The target is transcription factor pcc1 from Vairimorpha, possibly just one domain of it: MKYEIKIRYPCENPEIICNSIKQDDIENTTCNLKYTIEETYLSVVISSTDIKNLQKSFNSFSQRFKLAEDAYNFCKE

The starting design is a 76-residue minibinder: QEIYRDEGYEVEEVRDKKSLTFTFVYTGKNGKEASIEFTVPPENEDEEELILTEEEIEDIKKLIKQIVKFLKSLNQ

Predicted complex (target, then binder):
Amino acid sequence: MKYEIKIRYPCENPEIICNSIKQDDIENTTCNLKYTIEETYLSVVISSTDIKNLQKSFNSFSQRFKLAEDAYNFCKE
Amino acid sequence: QEIYRDEGYEVEEVRDKKSLTFTFVYTGKNGKEASIEFTVPPENEDEEELILTEEEIEDIKKLIKQIVKFLKSLNQ
Repeated sequence: MKYEIKIRYPCENPEIICNSIKQDDIENTTCNLKYTIEETYLSVVISSTDIKNLQKSFNSFSQRFKLAEDAYNFCKE
Repeated sequence: QEIYRDEGYEVEEVRDKKSLTFTFVYTGKNGKEASIEFTVPPENEDEEELILTEEEIEDIKKLIKQIVKFLKSLNQ
């Protein structure tokens, strides 16, 4: 049994956001993260066989994503 | 099946015998939609209905709250 979160988020520059988040991807052997870039959207799939591990992974992703988005918006002025 | 609408987002719960899917859609200030889909897949492909313990249900509810909190924190 494999829990899955699929995220599709509109980004002005999904490559910059995605690359920022990927740099902080740490060894999480119980969760899988897959990134896909569409023109103005970033798609992320997070999956795990353990709901608690999925919860931790989503929280980590959420924090990293918000930081990356805030940094992008600050630098673009 | 449930749909929630609050402050530009909505939640749709779709339940099948073997699976449960929650879809969260947030429409930002620019009219672009962000979506998150959380799926609880079937245990077996052909035998059992989805059966969740009280603990599993509570864990799922906690994750749903975290997803909603994340969507509310976005600047879109």

The site combines a strand edge with a neighbouring helical surface. The binder's third strand pairs with the backbone of target E4, K6 and R8, while its helix lies across target I51, L54, F58 and F65. Structures and outcomes here are computed rather than measured, with each change judged by how a prediction rates the interface. Each design is built on and compared with the parent, the best design so far.

We begin with F38Y+P41F+D59F. On the binder's strand, F38 touches target Y3, I5, I51 and L54, and P41 covers target M1 to Y3; on its helix, D59 meets target I51 and K52. This design is predicted to stick about as well as the parent. The tyrosine keeps only target Y3 and L54, while binder F41 gains a backbone hydrogen bond to target K2, so loss and gain may cancel.

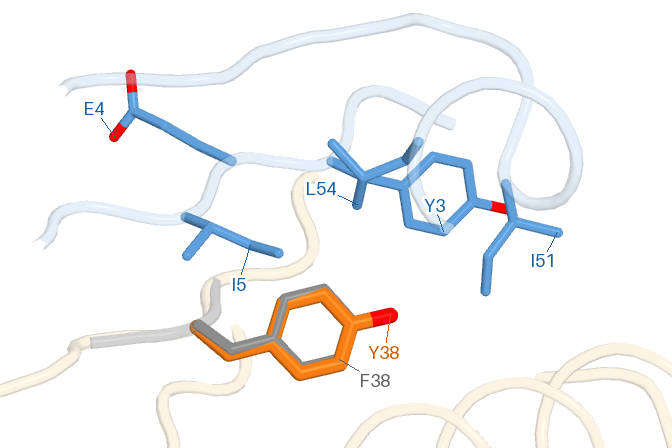
F38Y beside target Y3, I5, I51 and L54, with the old side chain gray, the new one orange and target residues blue. The close-ups each come from a single predicted structure, whose polar contacts are dashed; some don't hold up in repeat predictions, and the text doesn't count them.

K32R+F38E+P41V changes the same two strand positions plus K32, which leans on target P10. The computed outcome is no real change in binding. The glutamate gives up the phenylalanine's hydrophobic packing, but the arginine reaches target T40 and Y41, and the valine pairs with target K2's backbone, which may compensate.

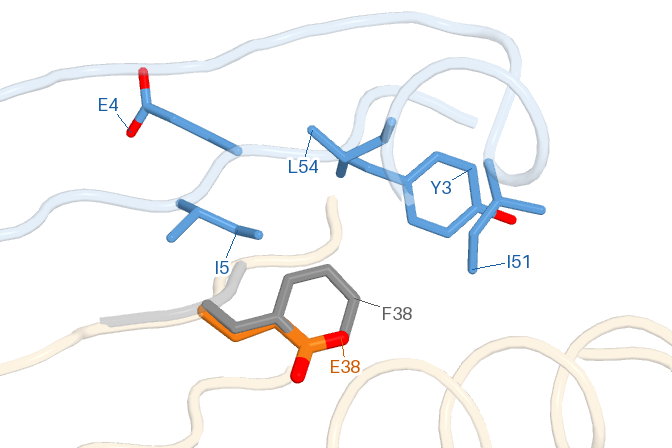
F38E with target Y3, E4, I5, I51 and L54.

E37D+F38M+V40L alters binder F38 along with E37, paired with target K6, and V40, against target Y3. The complex is likely looser than the parent's in the model. The aspartate and leucine preserve their predecessors' contacts, whereas the methionine holds only target I5. I suspect that thinner packing, though it isn't tested alone.

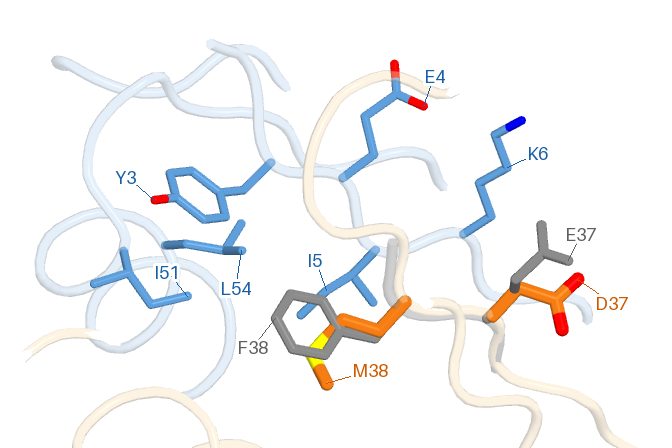
F38M and E37D with target Y3, I5, K6, I51 and L54.

In A34I+V40I+E43Y, the outgoing alanine touches target Y9, the valine target Y3, and the loop glutamate just grazes target M1. In a word, the prediction is neutral. Binder I34 extends to target P10 and Y43 settles on target M1, but binder F38 loses target L54, and the extra bulk brings no net benefit.

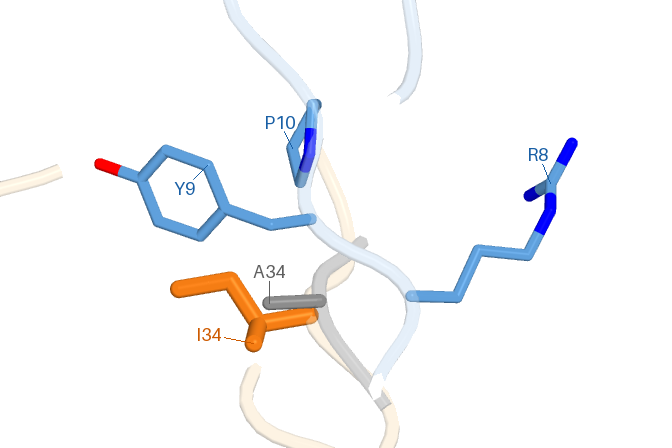
A34I with target R8, Y9 and P10.

T39S+F70K+N75E replaces a strand threonine paired with target E4, a helix phenylalanine against target F58, S62 and F65, and an asparagine skimming target E69 and D70. The binder is expected to hold on much as the parent does. Strand pairing survives, and the lysine loses target F65 but keeps the other partners, perhaps through its long aliphatic stem.

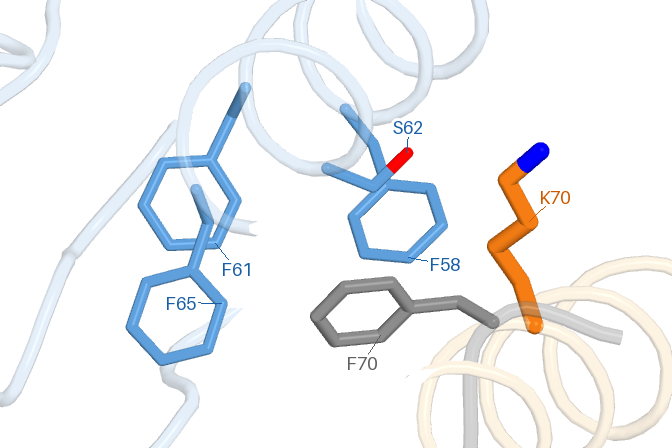
F70K with target F58, F61, S62 and F65.

Next is G28K+E33T+E37Q. Binder G28, on the second strand, has no lasting contact, E33 brushes target R8, P10 and Y41, and E37 pairs with target K6. The result is essentially unchanged predicted binding. The lysine reaches target P10, and the glutamine retains the pairing, as expected of a bond made by the main chain.

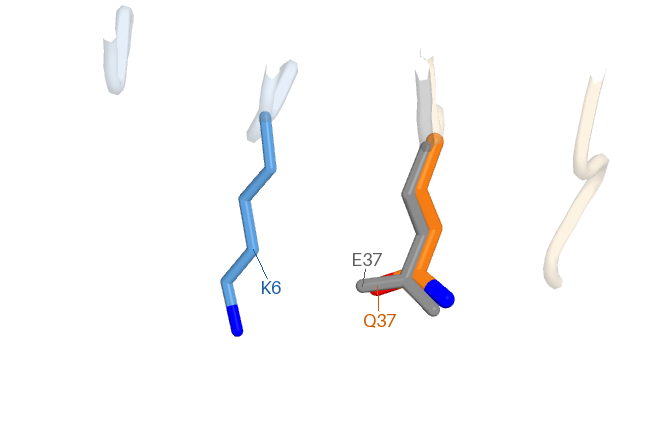
E37Q with target K6.

F38H+L74F+Q76Y swaps the strand phenylalanine, a helix leucine resting on target Y9 and F65, and the unengaged terminal residue. The modelled complex is likely looser than the parent's. Binder F74 adds target K66 and E69, but H38, despite hydrogen-bonding to target E4's backbone, leaves target I5, I51 and L54. That lost packing may outweigh the additions.

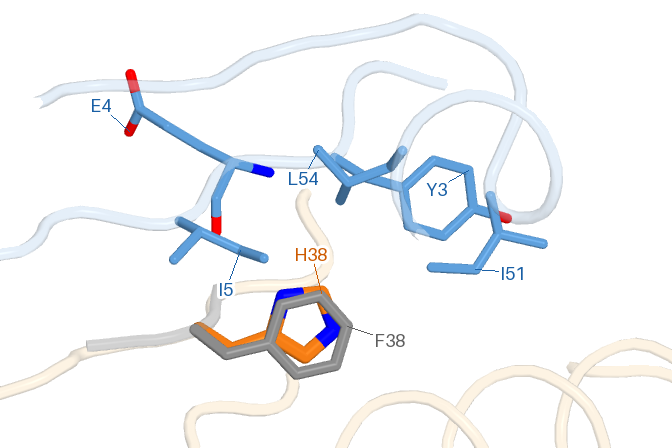
F38H with target Y3, E4, I5, I51 and L54.

E33K+E37L+D59N removes acids lying, respectively, near target R8, opposite target K6, and against target I51 and K52. I'd sum up the prediction as neutral. All three replacements keep the old contacts, suggesting that none of these charges is essential in this parent.

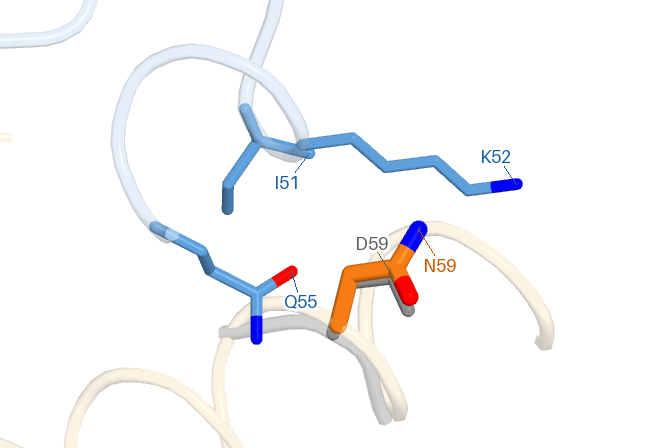
D59N with target I51, K52 and Q55.

E33Y+V40W+E55N changes the valine on target Y3 and two peripheral glutamates, one near target R8, the other near target K52. This binder is predicted to stick less well than the parent. The tryptophan still meets target Y3, but binder F38 no longer does, and binder P41 loses target M1. The large ring may be crowding its neighbours.

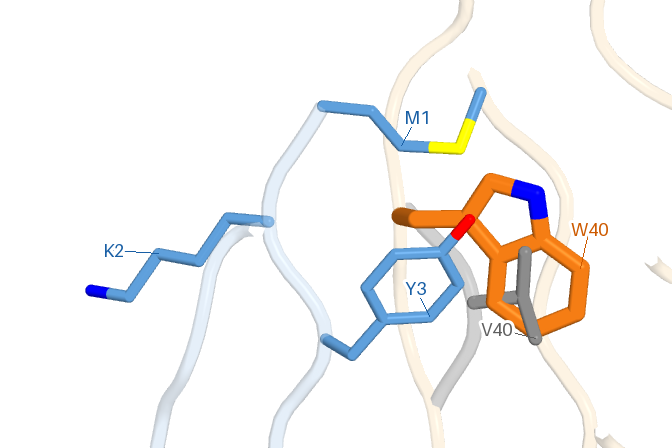
V40W with target M1, K2 and Y3.

E33K+E55R+D59Y revisits those two glutamates along with the aspartate on target I51 and K52. The predicted outcome is no appreciable shift in binding. The tyrosine keeps both partners, while the arginine puts a positive charge close to target K52. A new hydrogen bond from binder E56 to target Y3 may help offset any repulsion.

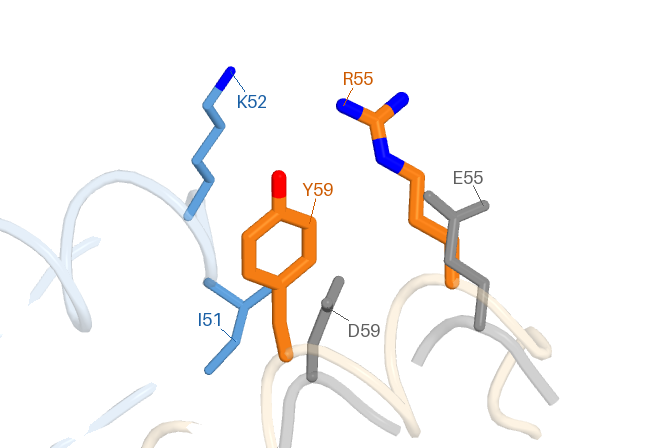
D59Y and E55R with target I51 and K52.

D59T+L63K+Q66N falls wholly on the binder's helix, where D59 meets target I51 and K52, L63 nestles among target I5, L54 and F58, and Q66 lies on target Q55 and F58. The prediction points to a looser complex. The threonine disengages, the lysine touches only target I51, the asparagine hardly reaches target Q55, and binder F70 slips off target F58 and F65. Putting a charge in the hydrophobic centre is a plausible cause, though the other swaps may contribute.

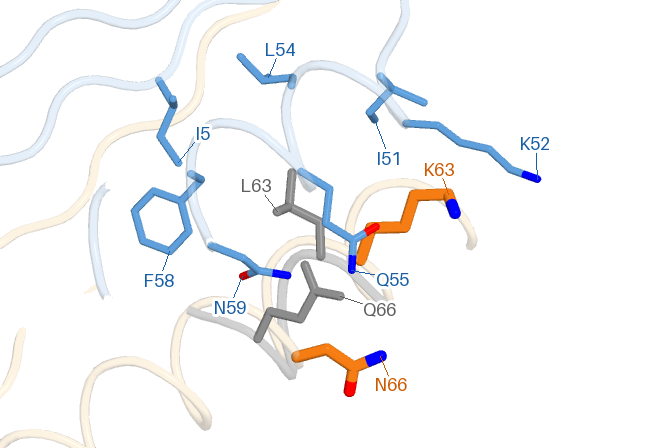
L63K and Q66N with target I5, I51, L54, Q55 and F58.

F38E+E43D+Q66R replaces the ring amid target Y3, I5, I51 and L54, the loop acid near target M1, and the glutamine on target Q55 and F58. The computed verdict, briefly, is far worse. Binder E38 makes only glancing contacts, while R66 keeps target F58 and hydrogen-bonds to target N59. F38E was tolerated earlier, so either its companions compensated then or these ones do harm the contacts don't reveal.

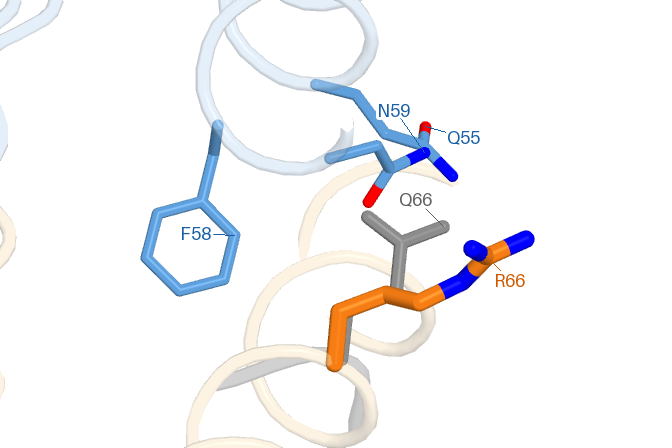
Q66R with target Q55, F58 and N59.

In S35T+P41E+L74M, the old serine pairs with target R8, the proline covers target M1 to Y3, and the leucine touches target Y9 and F65. The binder is predicted to stick better, and it becomes the parent. Binder E41, with the backbone NH that proline lacks, pairs with target K2; binder E43 and L50 engage target M1; and the flexible methionine adds target K66 and E69. Both ends of the interface may benefit, but similar contacts appeared in designs that didn't improve, so no single swap earns the credit.

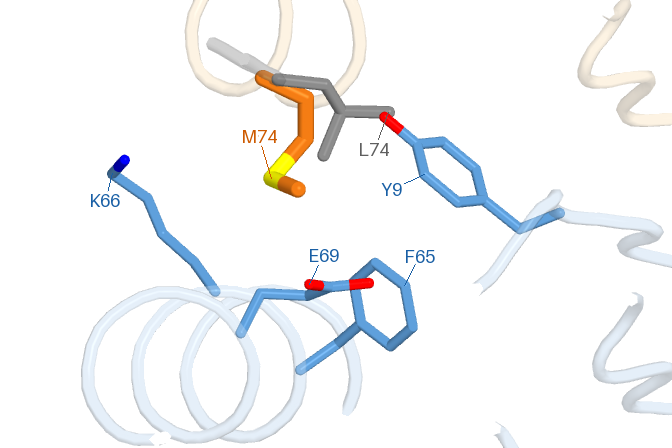
L74M with target Y9, F65, K66 and E69.

On that background comes Y26E+G28L+E33I. Neither second-strand residue has a persistent target contact, and binder E33 only skims target R8, P10 and Y41. The outcome is a predicted gain in binding, and these swaps are carried forward too. The leucine lies against target Y9 and P10, while the other two positions show no new contacts. Covering that nonpolar patch is the likeliest explanation, though isoleucine's preference for strands could also help.

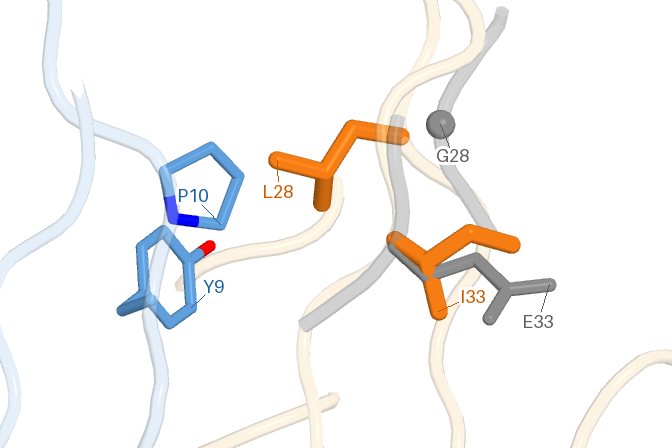
E33I and G28L with target Y9 and P10.

T35S+E41L+F70L changes the threonine paired with target R8, the glutamate now salt-bridged to target K2, and the phenylalanine now spanning target Y9, F58, S62 and F65. The modelled complex is likely looser than the new parent's. Backbone pairing persists, but the salt bridge goes, binder L70 misses target Y9 and F65, and binder M74 loses target K66 and E69. Either end could be responsible.

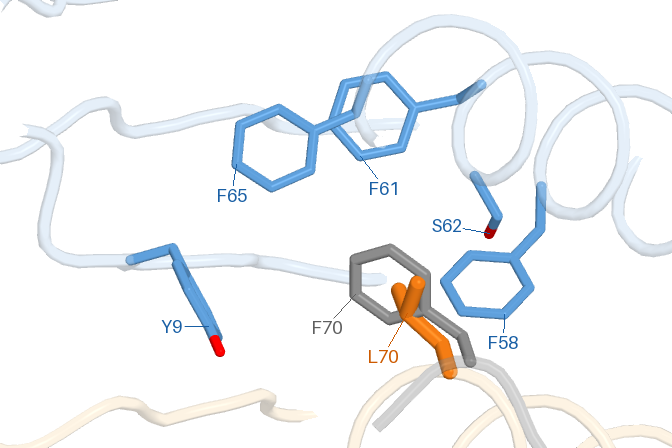
F70L with target Y9, F58, S62 and F65.

With T39S+K62D+S73E, the outgoing threonine pairs with target E4, while the two helix residues lightly brush target Q55 and K66, respectively. My one word for this prediction is neutral. The serine maintains the pairing, and both acids stay at the margin, where they probably matter little.

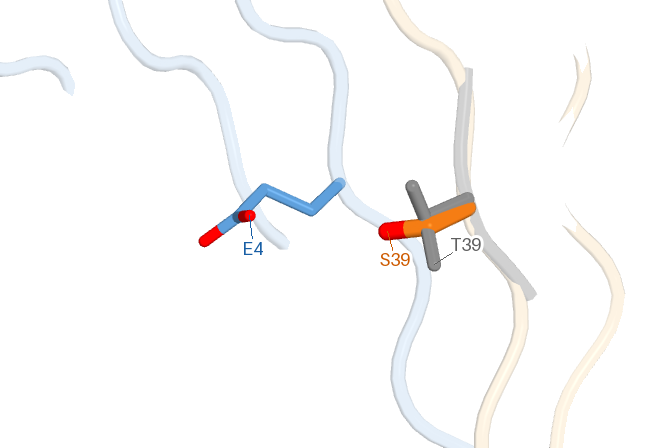
T39S with target E4.

F38K+I51D+L63P replaces the phenylalanine on target Y3 and I5, a loop isoleucine near target M1, and the leucine against target I5, L54, Q55 and F58. This binder is predicted to stick far less well than the parent. It can't be placed reliably on the target, so there are no new contacts to read. Proline may disrupt the helix, and both new charges replace hydrophobic side chains.

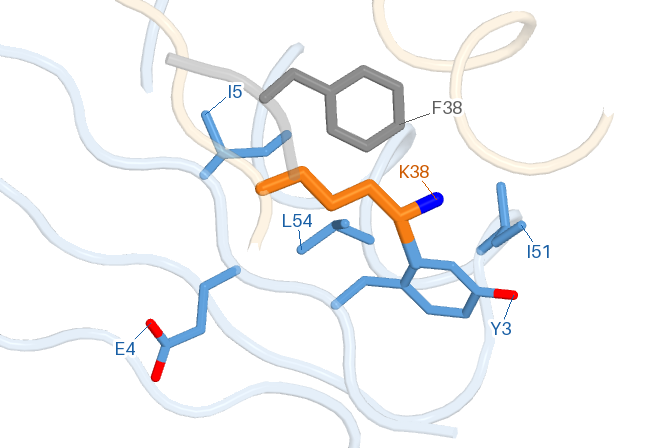
F38K with target Y3, I5, I51 and L54.

E41Y+D59L+F70Y alters the acids salt-bridged to target K2 and K52, and the ring against target Y9, F58, S62 and F65. The complex is expected to be looser than the parent's. Both salt bridges vanish, binder Y70 loses target Y9 and F65, and binder L63 and Q66 come off target F58. Lost charge pairing and disturbed helix packing could each contribute.

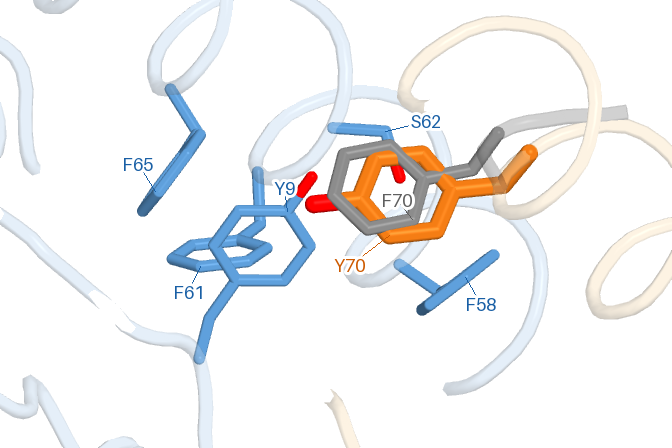
F70Y with target Y9, F58, S62 and F65.

The best design overall carries Y26E+G28L+E33I+S35T+P41E+L74M, has a confidently modelled interface, and is predicted to bind far better than the start: QEIYRDEGYEVEEVRDKKSLTFTFVETLKNGKIATIEFTVEPENEDEEELILTEEEIEDIKKLIKQIVKFLKSMNQ

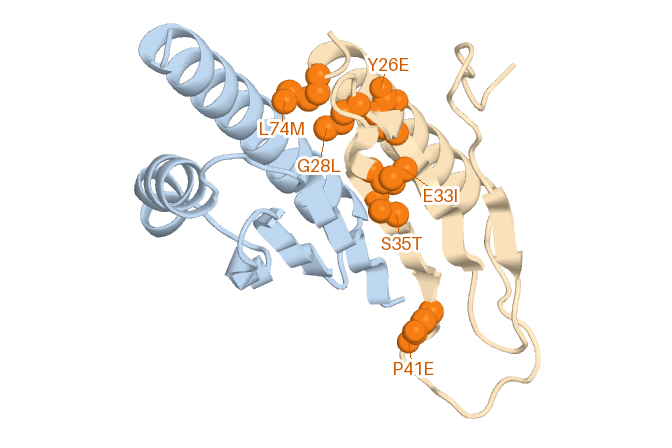
The whole final complex, with the target pale blue, the binder pale orange and side chains that differ from the start as orange spheres.

The predictions favor a binder strand that pairs with target R8, K6, E4 and K2 through positions 35, 37, 39 and 41. These are backbone bonds, and 37 and 39 accept some variation. Beside them, the favored core is hydrophobic: binder I36 on target I7, F38 on target Y3 and I5, and L63 and I67 on target F58. Phenylalanine or tyrosine looks safest at 38, and valine or isoleucine at 40. Phenylalanine at 70 reaches target F65 where its replacements don't, although lysine was tolerated in one combination.

Around the edges, the predictions favor leucine at 28 over target Y9 and P10, methionine at 74 along target F65, K66 and E69, and glutamate at 41 beside target K2. Aspartate at 59 complements target K52, though that position was often permissive. They argue against lysine or proline at 63, tryptophan at 40 and, usually, a charge at 38. Since every swap was made alongside others, each of these preferences is an inference from combinations.